The target is a copper amine oxidase-like N-terminal domain-containing protein from Lentisphaera, possibly a single domain of it: MRKNILIFALLSALSFSCINTPANLKNEEGQYVARNGKVIVHLDKQATDLFYPSLKYLADDLGAQITYSSKTKLAMQGKLDKGYEVSIELEQKLKSVCEVRVYSSRHKKPNDILSNQVISELLPLLQ

The starting binder is a nanobody of 113 residues: DVQLQASGGGSVQAGGSLRLSCVASQNVFTGGLAGWYRQVPGSQRERVALIFLDIIEYAGSVEGRFTISRDNAKNSIYLQMNNLKPEDSAVYYCRALRGKDYWGQGTQVTVSS

Predicted structure:
């Protein structure tokens, strides 16, 4: 019988809820690290308050061409030169916790470098 | 605590050139957004030139006349301004956006007809 496998899988479901909590990976220097083009950060903020500051960052600071924005969905996308694209999504997870999700690509392939740089520039503007 | 010191402004006749410099007390121009902005009293501050990753961008009004550059060894960025016009008169600010939003104190550029 595979009881140890099944028990591990069921017990991993308990640790799975801990793993499914979005968590920022930080390196030893406290810097956020993207995976597959994505960085996720939690802030003690209201997501609706962060929408326009995030959109202003994309449009004004980066000068991206905004290709999508929705205050209802709390999401935005912009294009830059040389095939770069950035997406930002905001979600209220708890009354006091906003999840900020940054996804970036270059020529439609995930780009960790861009996401790491975007989050390092965006967070100071949101806090 | 990082400080950005802008310099190189002054008065020049139309058609002239100036070179602005901005030195940072720490390495904040590498790996982040770096740029030059300008402001005329009563107007919003506008982006003039930007370095971000391998992208360099200019405002349309200065493209072909201005050149931004970065010297990482000197913690500095520069703005070479050629063929200056009276419309270029403004206070010019350097910026670094990396971990924090850092701004220089500004340097005045005045272009006379």

Numbering is sequential along each chain, not by an antibody scheme. All structures and changes in binding are computed rather than measured.

The site spans helices, strands and loops. On the target, Tyr57, Asp60, Asp61 and Leu62 form one helical stretch and Leu114, Gln117, Ser120, Glu121 and Leu125 lie in another. Beside them are the strand residues Leu80, Asp81 and Tyr84, and Lys82 in a loop. The nanobody meets this surface mainly through CDR2, with further contacts from CDR1, CDR3 and the framework. Each variant is compared with the parent sequence, the best design so far, and every substitution is in the binder.

## Phe52

With threonine in place of Phe52 in CDR2, the binder is predicted to lose affinity relative to the parent sequence. The phenylalanine lies against target Leu62, Leu80, Leu114, Gln117 and Glu121, and the variant has no reliable pose. A small polar side chain probably leaves this broad contact unfilled when nothing else changes.

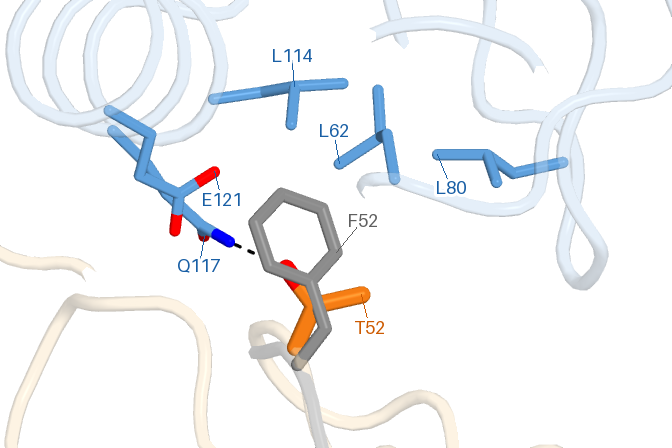
Threonine (new side chain, orange) replaces Phe52 (old, gray) among target Leu62, Leu80, Leu114, Gln117 and Glu121 (blue). Throughout, dashed lines are the polar contacts of just the one model drawn; only those that persist from model to model count as bonds in the text.

## Ile56

The sequence containing threonine in place of Ile56 in CDR2 is predicted to bind more loosely. Its placement on the target is uncertain. Since the isoleucine makes no consistent contact here, the contacts do not explain the loss.

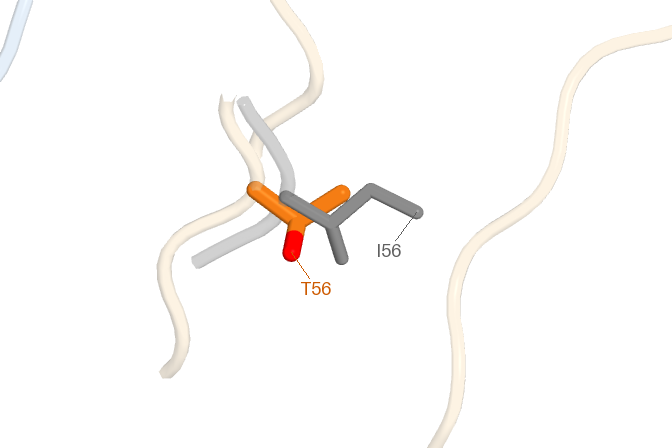
Threonine replaces Ile56, with no target residue close enough to draw.

## Leu53, Ile55 and Ile56

A variant with alanine in place of Leu53, leucine in place of Ile55 and threonine in place of Ile56 falls far short of the parent sequence in predicted binding. Leu53 covers target Tyr84, Leu114 and Gln117, while Ile55 rests on target Leu80, Asp81 and Tyr84. No dependable pose emerges. Trimming one nonpolar side chain and reshaping another may loosen CDR2, though their effects cannot be separated.

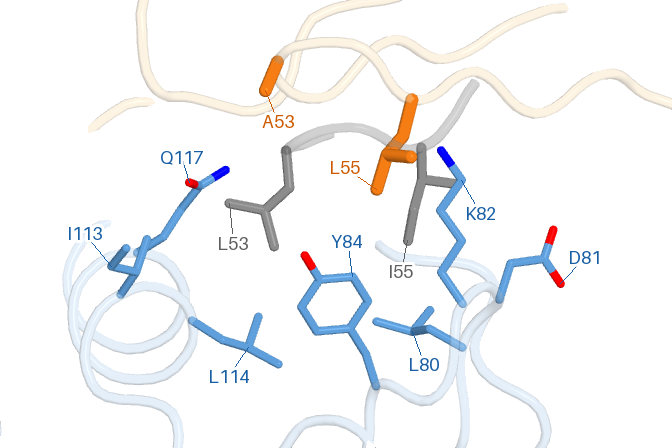
Alanine 53 and leucine 55, overlaid on the parent pose, near target Leu80, Tyr84, Leu114 and Gln117.

## Leu33, Leu50 and Leu53

With isoleucine in place of both Leu33 and Leu53, and alanine in place of Leu50, modelled binding drops sharply. Leu33 in CDR1 sits on target Asp61 and Leu62, which Leu50 in CDR2 only grazes. The variant cannot be placed with confidence. All three remain nonpolar, so shape may matter: isoleucine branches nearer the backbone, and alanine fills less space.

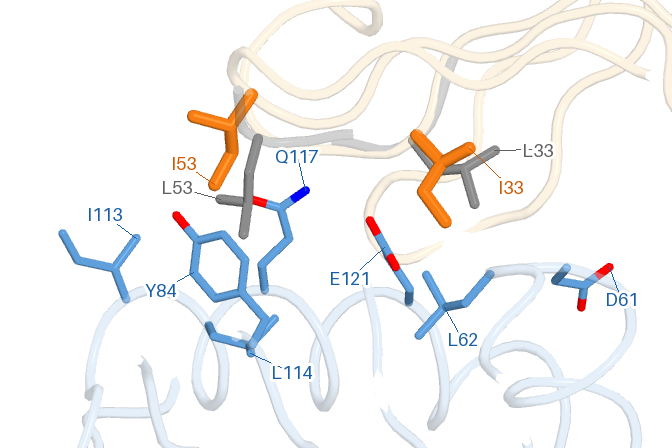
Isoleucines 33 and 53, overlaid on the parent pose, near target Asp61, Leu62, Tyr84 and Leu114.

## Phe52, Leu53 and Glu57

Threonine in place of Phe52, alanine in place of Leu53 and phenylalanine in place of Glu57 together give greatly improved predicted binding. Thr52 hydrogen-bonds to target Gln117 and Glu121, and Ala53 keeps only the contact with that glutamine. Glu57 had placed a negative charge near target Asp81, whereas Phe57 lies against target Leu80, Asp81 and Tyr84.

Relief of repulsion and new aromatic packing plausibly allow smaller residues at 52 and 53. Thr52 alone was unfavorable, so its value depends on its companions, but their shares are unknown. All three substitutions are carried forward.

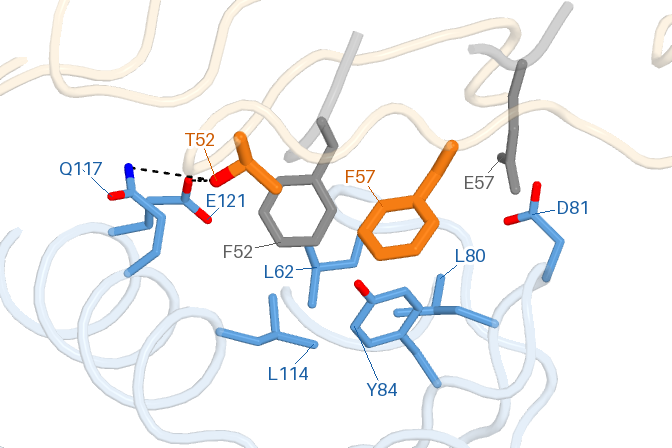
Threonine replaces Phe52 and phenylalanine replaces Glu57, near target Leu80, Asp81, Tyr84, Gln117 and Glu121.

## Leu50

After lysine is put in place of Leu50, the binder shows a large loss in predicted affinity. In the new parent sequence Leu50 rests on target Leu62, and the variant finds no convincing pose. A charged side chain is probably a poor partner for that leucine.

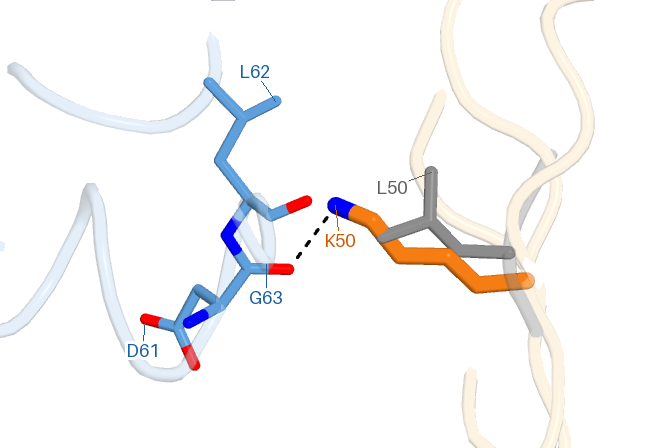
Lysine replaces Leu50 beside target Asp61, Leu62 and Gly63.

## Thr52, Ala53 and Ile55

The sequence containing arginine in place of Thr52 and glycine in place of both Ala53 and Ile55 is expected to bind much more loosely. No reliable pose is obtained. The glycines remove side chains that meet target Gln117 (Ala53) and target Tyr84 and Leu114 (now Ile55's partners), and may make CDR2 too flexible. The arginine could also contribute.

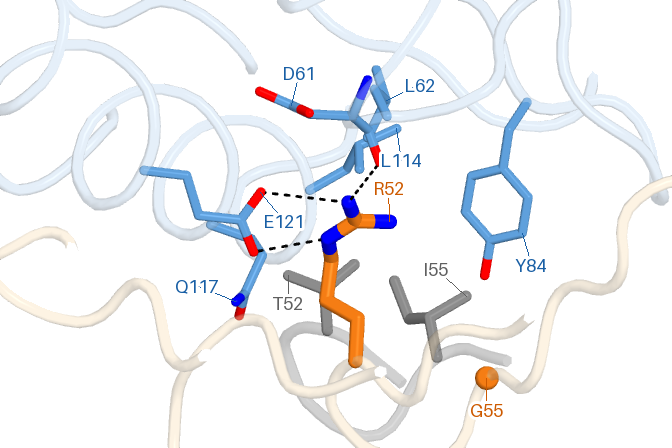
Arginine replaces Thr52 and glycine replaces Ile55, near target Leu62, Tyr84, Leu114 and Glu121.

## Arg95

The variant with histidine in place of Arg95 in CDR3 underperforms the parent sequence by a wide predicted margin. Arg95 lies against target Asp61 and forms a salt bridge with it, while the variant's pose is unresolved. Histidine is shorter and mostly neutral, so it may leave nearby negative charge unbalanced in this sequence.

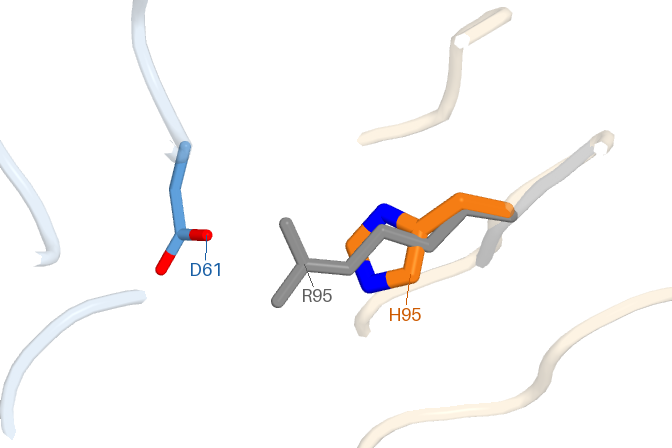
Histidine in place of Arg95, overlaid on the parent pose, beside target Asp61.

## Thr52

With arginine in place of Thr52 as the only substitution, modelled binding falls steeply and no trustworthy pose remains. Although arginine could in principle pair with target Glu121, it is much longer than threonine. With its present neighbours, it probably cannot reproduce the short-reach hydrogen bonds to target Gln117 and Glu121.

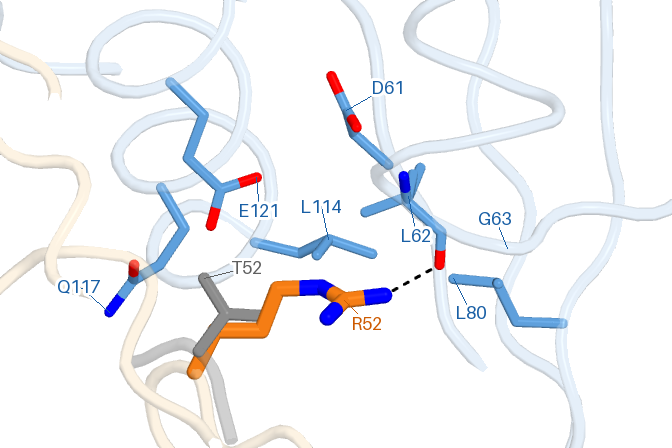
Arginine replaces Thr52 near target Asp61, Leu62, Gln117 and Glu121.

## Leu33

Alanine in place of Leu33 leaves predicted binding greatly weakened. Both side chains touch target Glu121, so the contacts alone do not account for the result. The leucine's extra bulk may bury more surface or support the neighbouring loops.

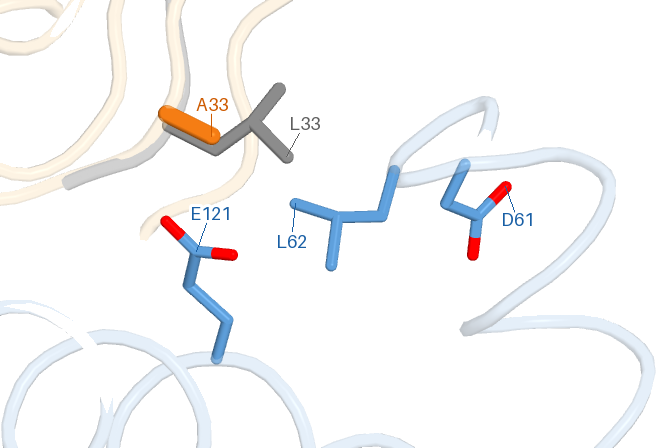
Alanine replaces Leu33 near target Asp61, Leu62 and Glu121.

## Ile56 in the current parent

After threonine is put in place of Ile56, the binder is predicted to gain affinity. The backbone at this position already hydrogen-bonds to target Lys82, and threonine adds a second bond, which isoleucine's hydrocarbon side chain cannot make. Elsewhere, binder Leu33 gains contact with target Leu62 and binder Leu97 with target Asp61, while binder Tyr37 loses that aspartate.

The same substitution was unfavorable in the starting design, where position 56 had no steady partner. The hydroxyl thus appears useful only once the lysine is within reach. Thr56 is carried forward.

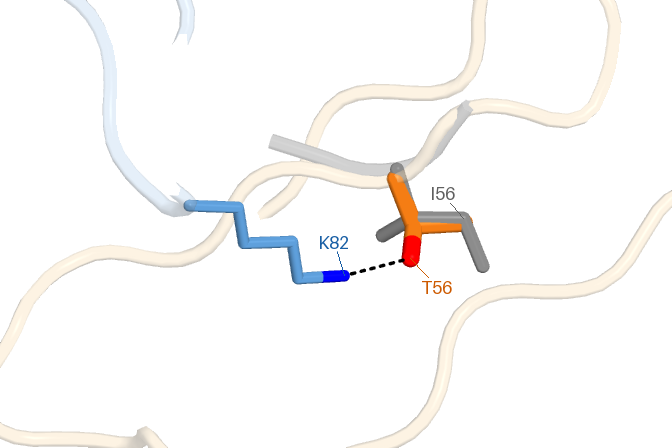
Threonine replaces Ile56 beside target Lys82.

## Leu97

The sequence containing isoleucine in place of Leu97 in CDR3 is predicted to bind less tightly. Leucine reaches target Tyr57, Asp61 and Leu125, whereas isoleucine lies against target Glu121 instead. Binder Leu33 also loses target Leu62, although binder Tyr37 regains target Asp61. As the two isomers are equal in size, leucine's branching probably suits this surface better.

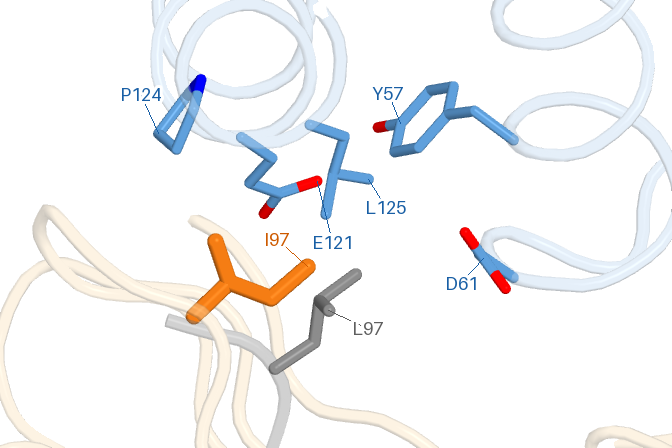
Isoleucine replaces Leu97 near target Tyr57, Asp61, Glu121 and Leu125.

## Gly31 and Ile55

A variant with asparagine in place of Gly31 and glycine in place of Ile55 ranks far below the parent sequence in predicted binding. It has no dependable pose. Gly31 in CDR1 hydrogen-bonds through its backbone to target Gln117, an approach that a side chain might hinder. Glycine at 55 again removes the cover over target Tyr84 and Leu114. Either could be responsible.

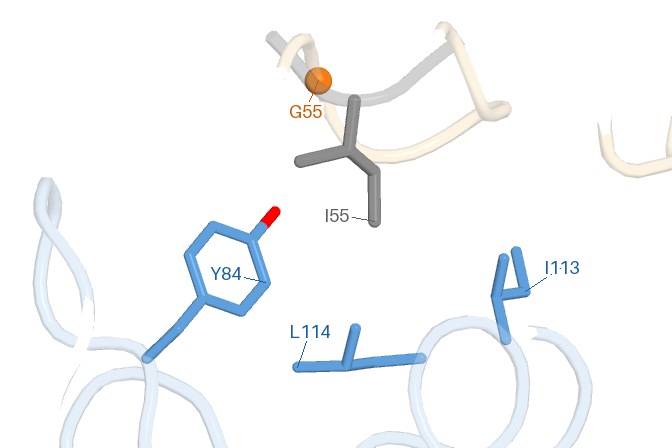
Glycine replaces Ile55 near target Tyr84, Ile113 and Leu114.

## Leu33 and Thr52

With arginine in place of Leu33 and tyrosine in place of Thr52, modelled binding drops markedly, and the binder's position becomes uncertain. In the parent, both residues meet target Glu121, and Leu33 also meets target Leu62. Two larger side chains may crowd this shared space, with one bringing charge to a partly nonpolar contact.

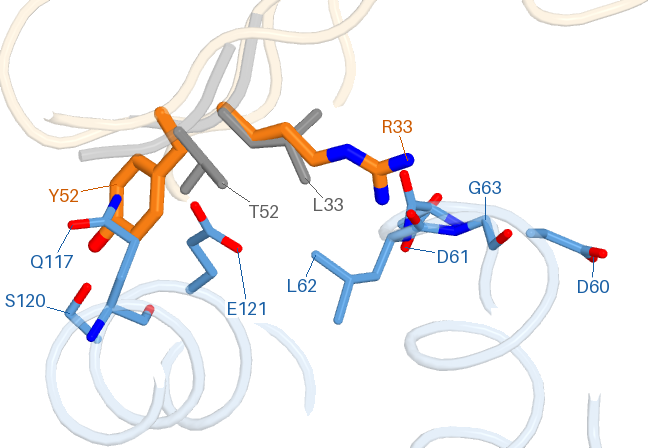
Arginine 33 and tyrosine 52, overlaid on the parent pose, near target Asp61, Leu62, Gln117 and Glu121.

## Thr52, Ala53 and Thr56

Arginine in place of Thr52, leucine in place of Ala53 and isoleucine in place of Thr56 together weaken predicted binding. The pose shifts, and Arg52 now forms a salt bridge with target Glu121 and hydrogen bonds to the backbone of target Asp61 and Leu62. Leu53 spreads over target Tyr84, Ile113, Leu114 and Gln117.

However, position 56 loses both bonds to target Lys82, binder Gly31 exchanges target Gln117 for Ser120, and binder Leu33 and Leu50 leave target Leu62. The new contacts apparently do not repay those displaced.

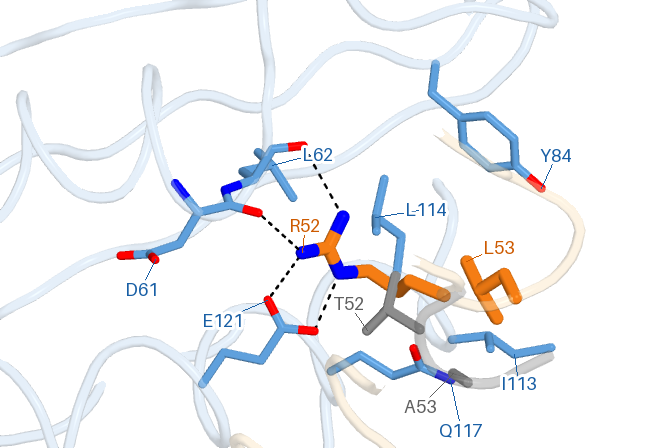
Arginine replaces Thr52 and leucine replaces Ala53, near target Asp61, Leu62, Tyr84, Leu114 and Glu121.

## Leu33, Ala53 and Leu97

After glutamine is put in place of Leu33, serine in place of Ala53 and aspartate in place of Leu97, predicted affinity shows a large loss. No convincing pose is found. Three nonpolar contacts become polar at once, and Asp97 would bring a negative charge near target Asp61, so both poorer packing and repulsion are plausible.

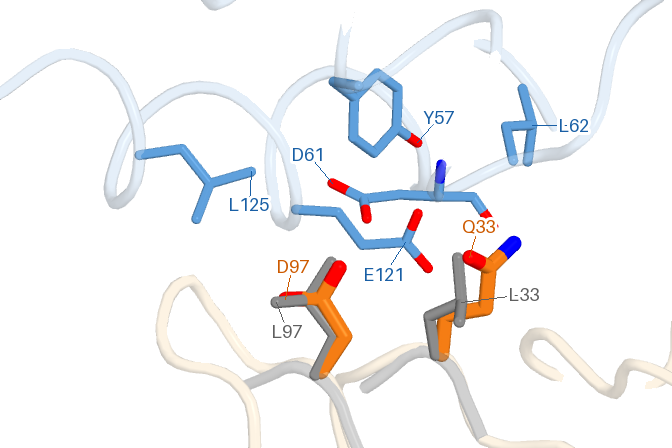
Glutamine 33 and aspartate 97, overlaid on the parent pose, near target Tyr57, Asp61, Leu62, Glu121 and Leu125.

## Ile55 and Phe57

The sequence containing leucine in place of both Ile55 and Phe57 is expected to bind far more loosely. Its pose cannot be established. The two parent residues share target Tyr84, with Ile55 extending to target Leu114 and Phe57 to target Leu80 and Asp81. Leucine preserves their hydrophobicity, which suggests that the flat ring, the isoleucine's branching or both matter.

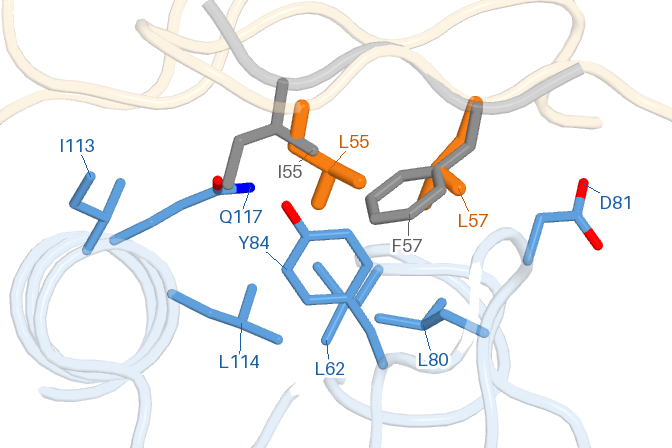
Leucines replace Ile55 and Phe57 near target Leu80, Asp81, Tyr84 and Leu114.

## Arg95 and Asp101

The variant with histidine in place of both Arg95 and Asp101 in CDR3 outperforms the parent sequence in predicted binding. His95 gives up the salt bridge to target Asp61 and has no consistent contact. Asp101, however, had held a like charge near that aspartate, which His101 merely brushes.

His95 alone was strongly unfavorable in an earlier parent. One reading is that the arginine was needed to offset Asp101 and becomes dispensable when that charge goes, though His101 is not tested alone. Both substitutions are carried forward.

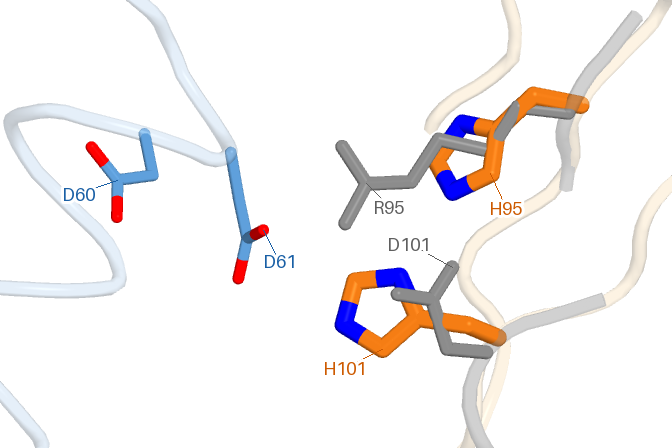
Histidines replace Arg95 and Asp101 near target Asp60 and Asp61.

## Leu50, Ile55 and Thr56

With tryptophan in place of Leu50, glutamine in place of Ile55 and alanine in place of Thr56, modelled binding drops sharply. Trp50 does not keep the contact with target Leu62. Gln55 retains target Tyr84 but trades target Leu114 for Lys82, and Ala56 only skims that lysine, without either hydrogen bond. Binder Thr52 also loses its bond to target Glu121. The loss may be spread across these changes.

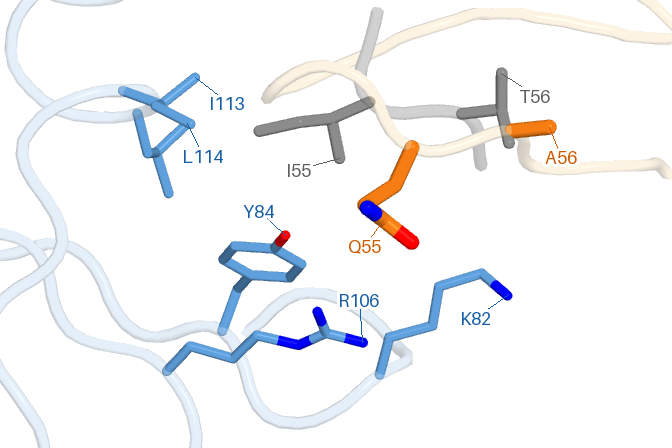
Glutamine replaces Ile55 and alanine replaces Thr56, near target Lys82, Tyr84 and Leu114.

## The resulting design

The best design carries Thr52, Ala53, Thr56, Phe57, His95 and His101. It has a confidently modelled interface and is predicted to bind far better than the starting nanobody.

Its sequence is: DVQLQASGGGSVQAGGSLRLSCVASQNVFTGGLAGWYRQVPGSQRERVALITADITFYAGSVEGRFTISRDNAKNSIYLQMNNLKPEDSAVYYCHALRGKHYWGQGTQVTVSS

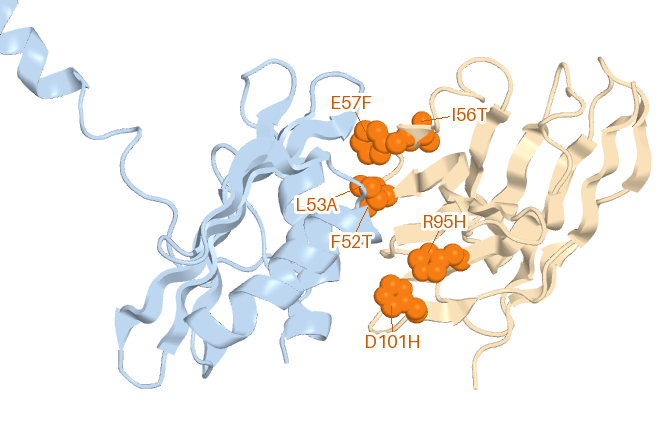
The final complex, with the target pale blue, the binder pale orange and the side chains that differ from the start as orange spheres.

Against this target, the predictions favor closely fitted nonpolar side chains supported by a few hydrogen bonds. In CDR2, an aromatic ring at 57 and isoleucine at 55 cover the patch formed by target Leu80, Tyr84 and Leu114. Alongside that ring and a small Ala53, threonine at 52 bonds to target Gln117 and Glu121, and threonine at 56 to target Lys82. Leucines at 33 and 50 meet target Leu62, and leucine at 97 meets target Tyr57 and Leu125, while the backbone of binder Gly31 bonds to target Gln117.

The predictions disfavor acidic residues facing target Asp61 or Asp81, although framework Glu63 of the binder remains near the latter. They also disfavor bulky replacements for Thr52, removal of Arg95 while Asp101 remains, and shrinking, charging or reshaping the packing residues at 33, 50, 55 and 97. Several of these preferences rest on combined substitutions, and positions 52, 56 and 95 show that a residue's predicted value can reverse with the sequence around it.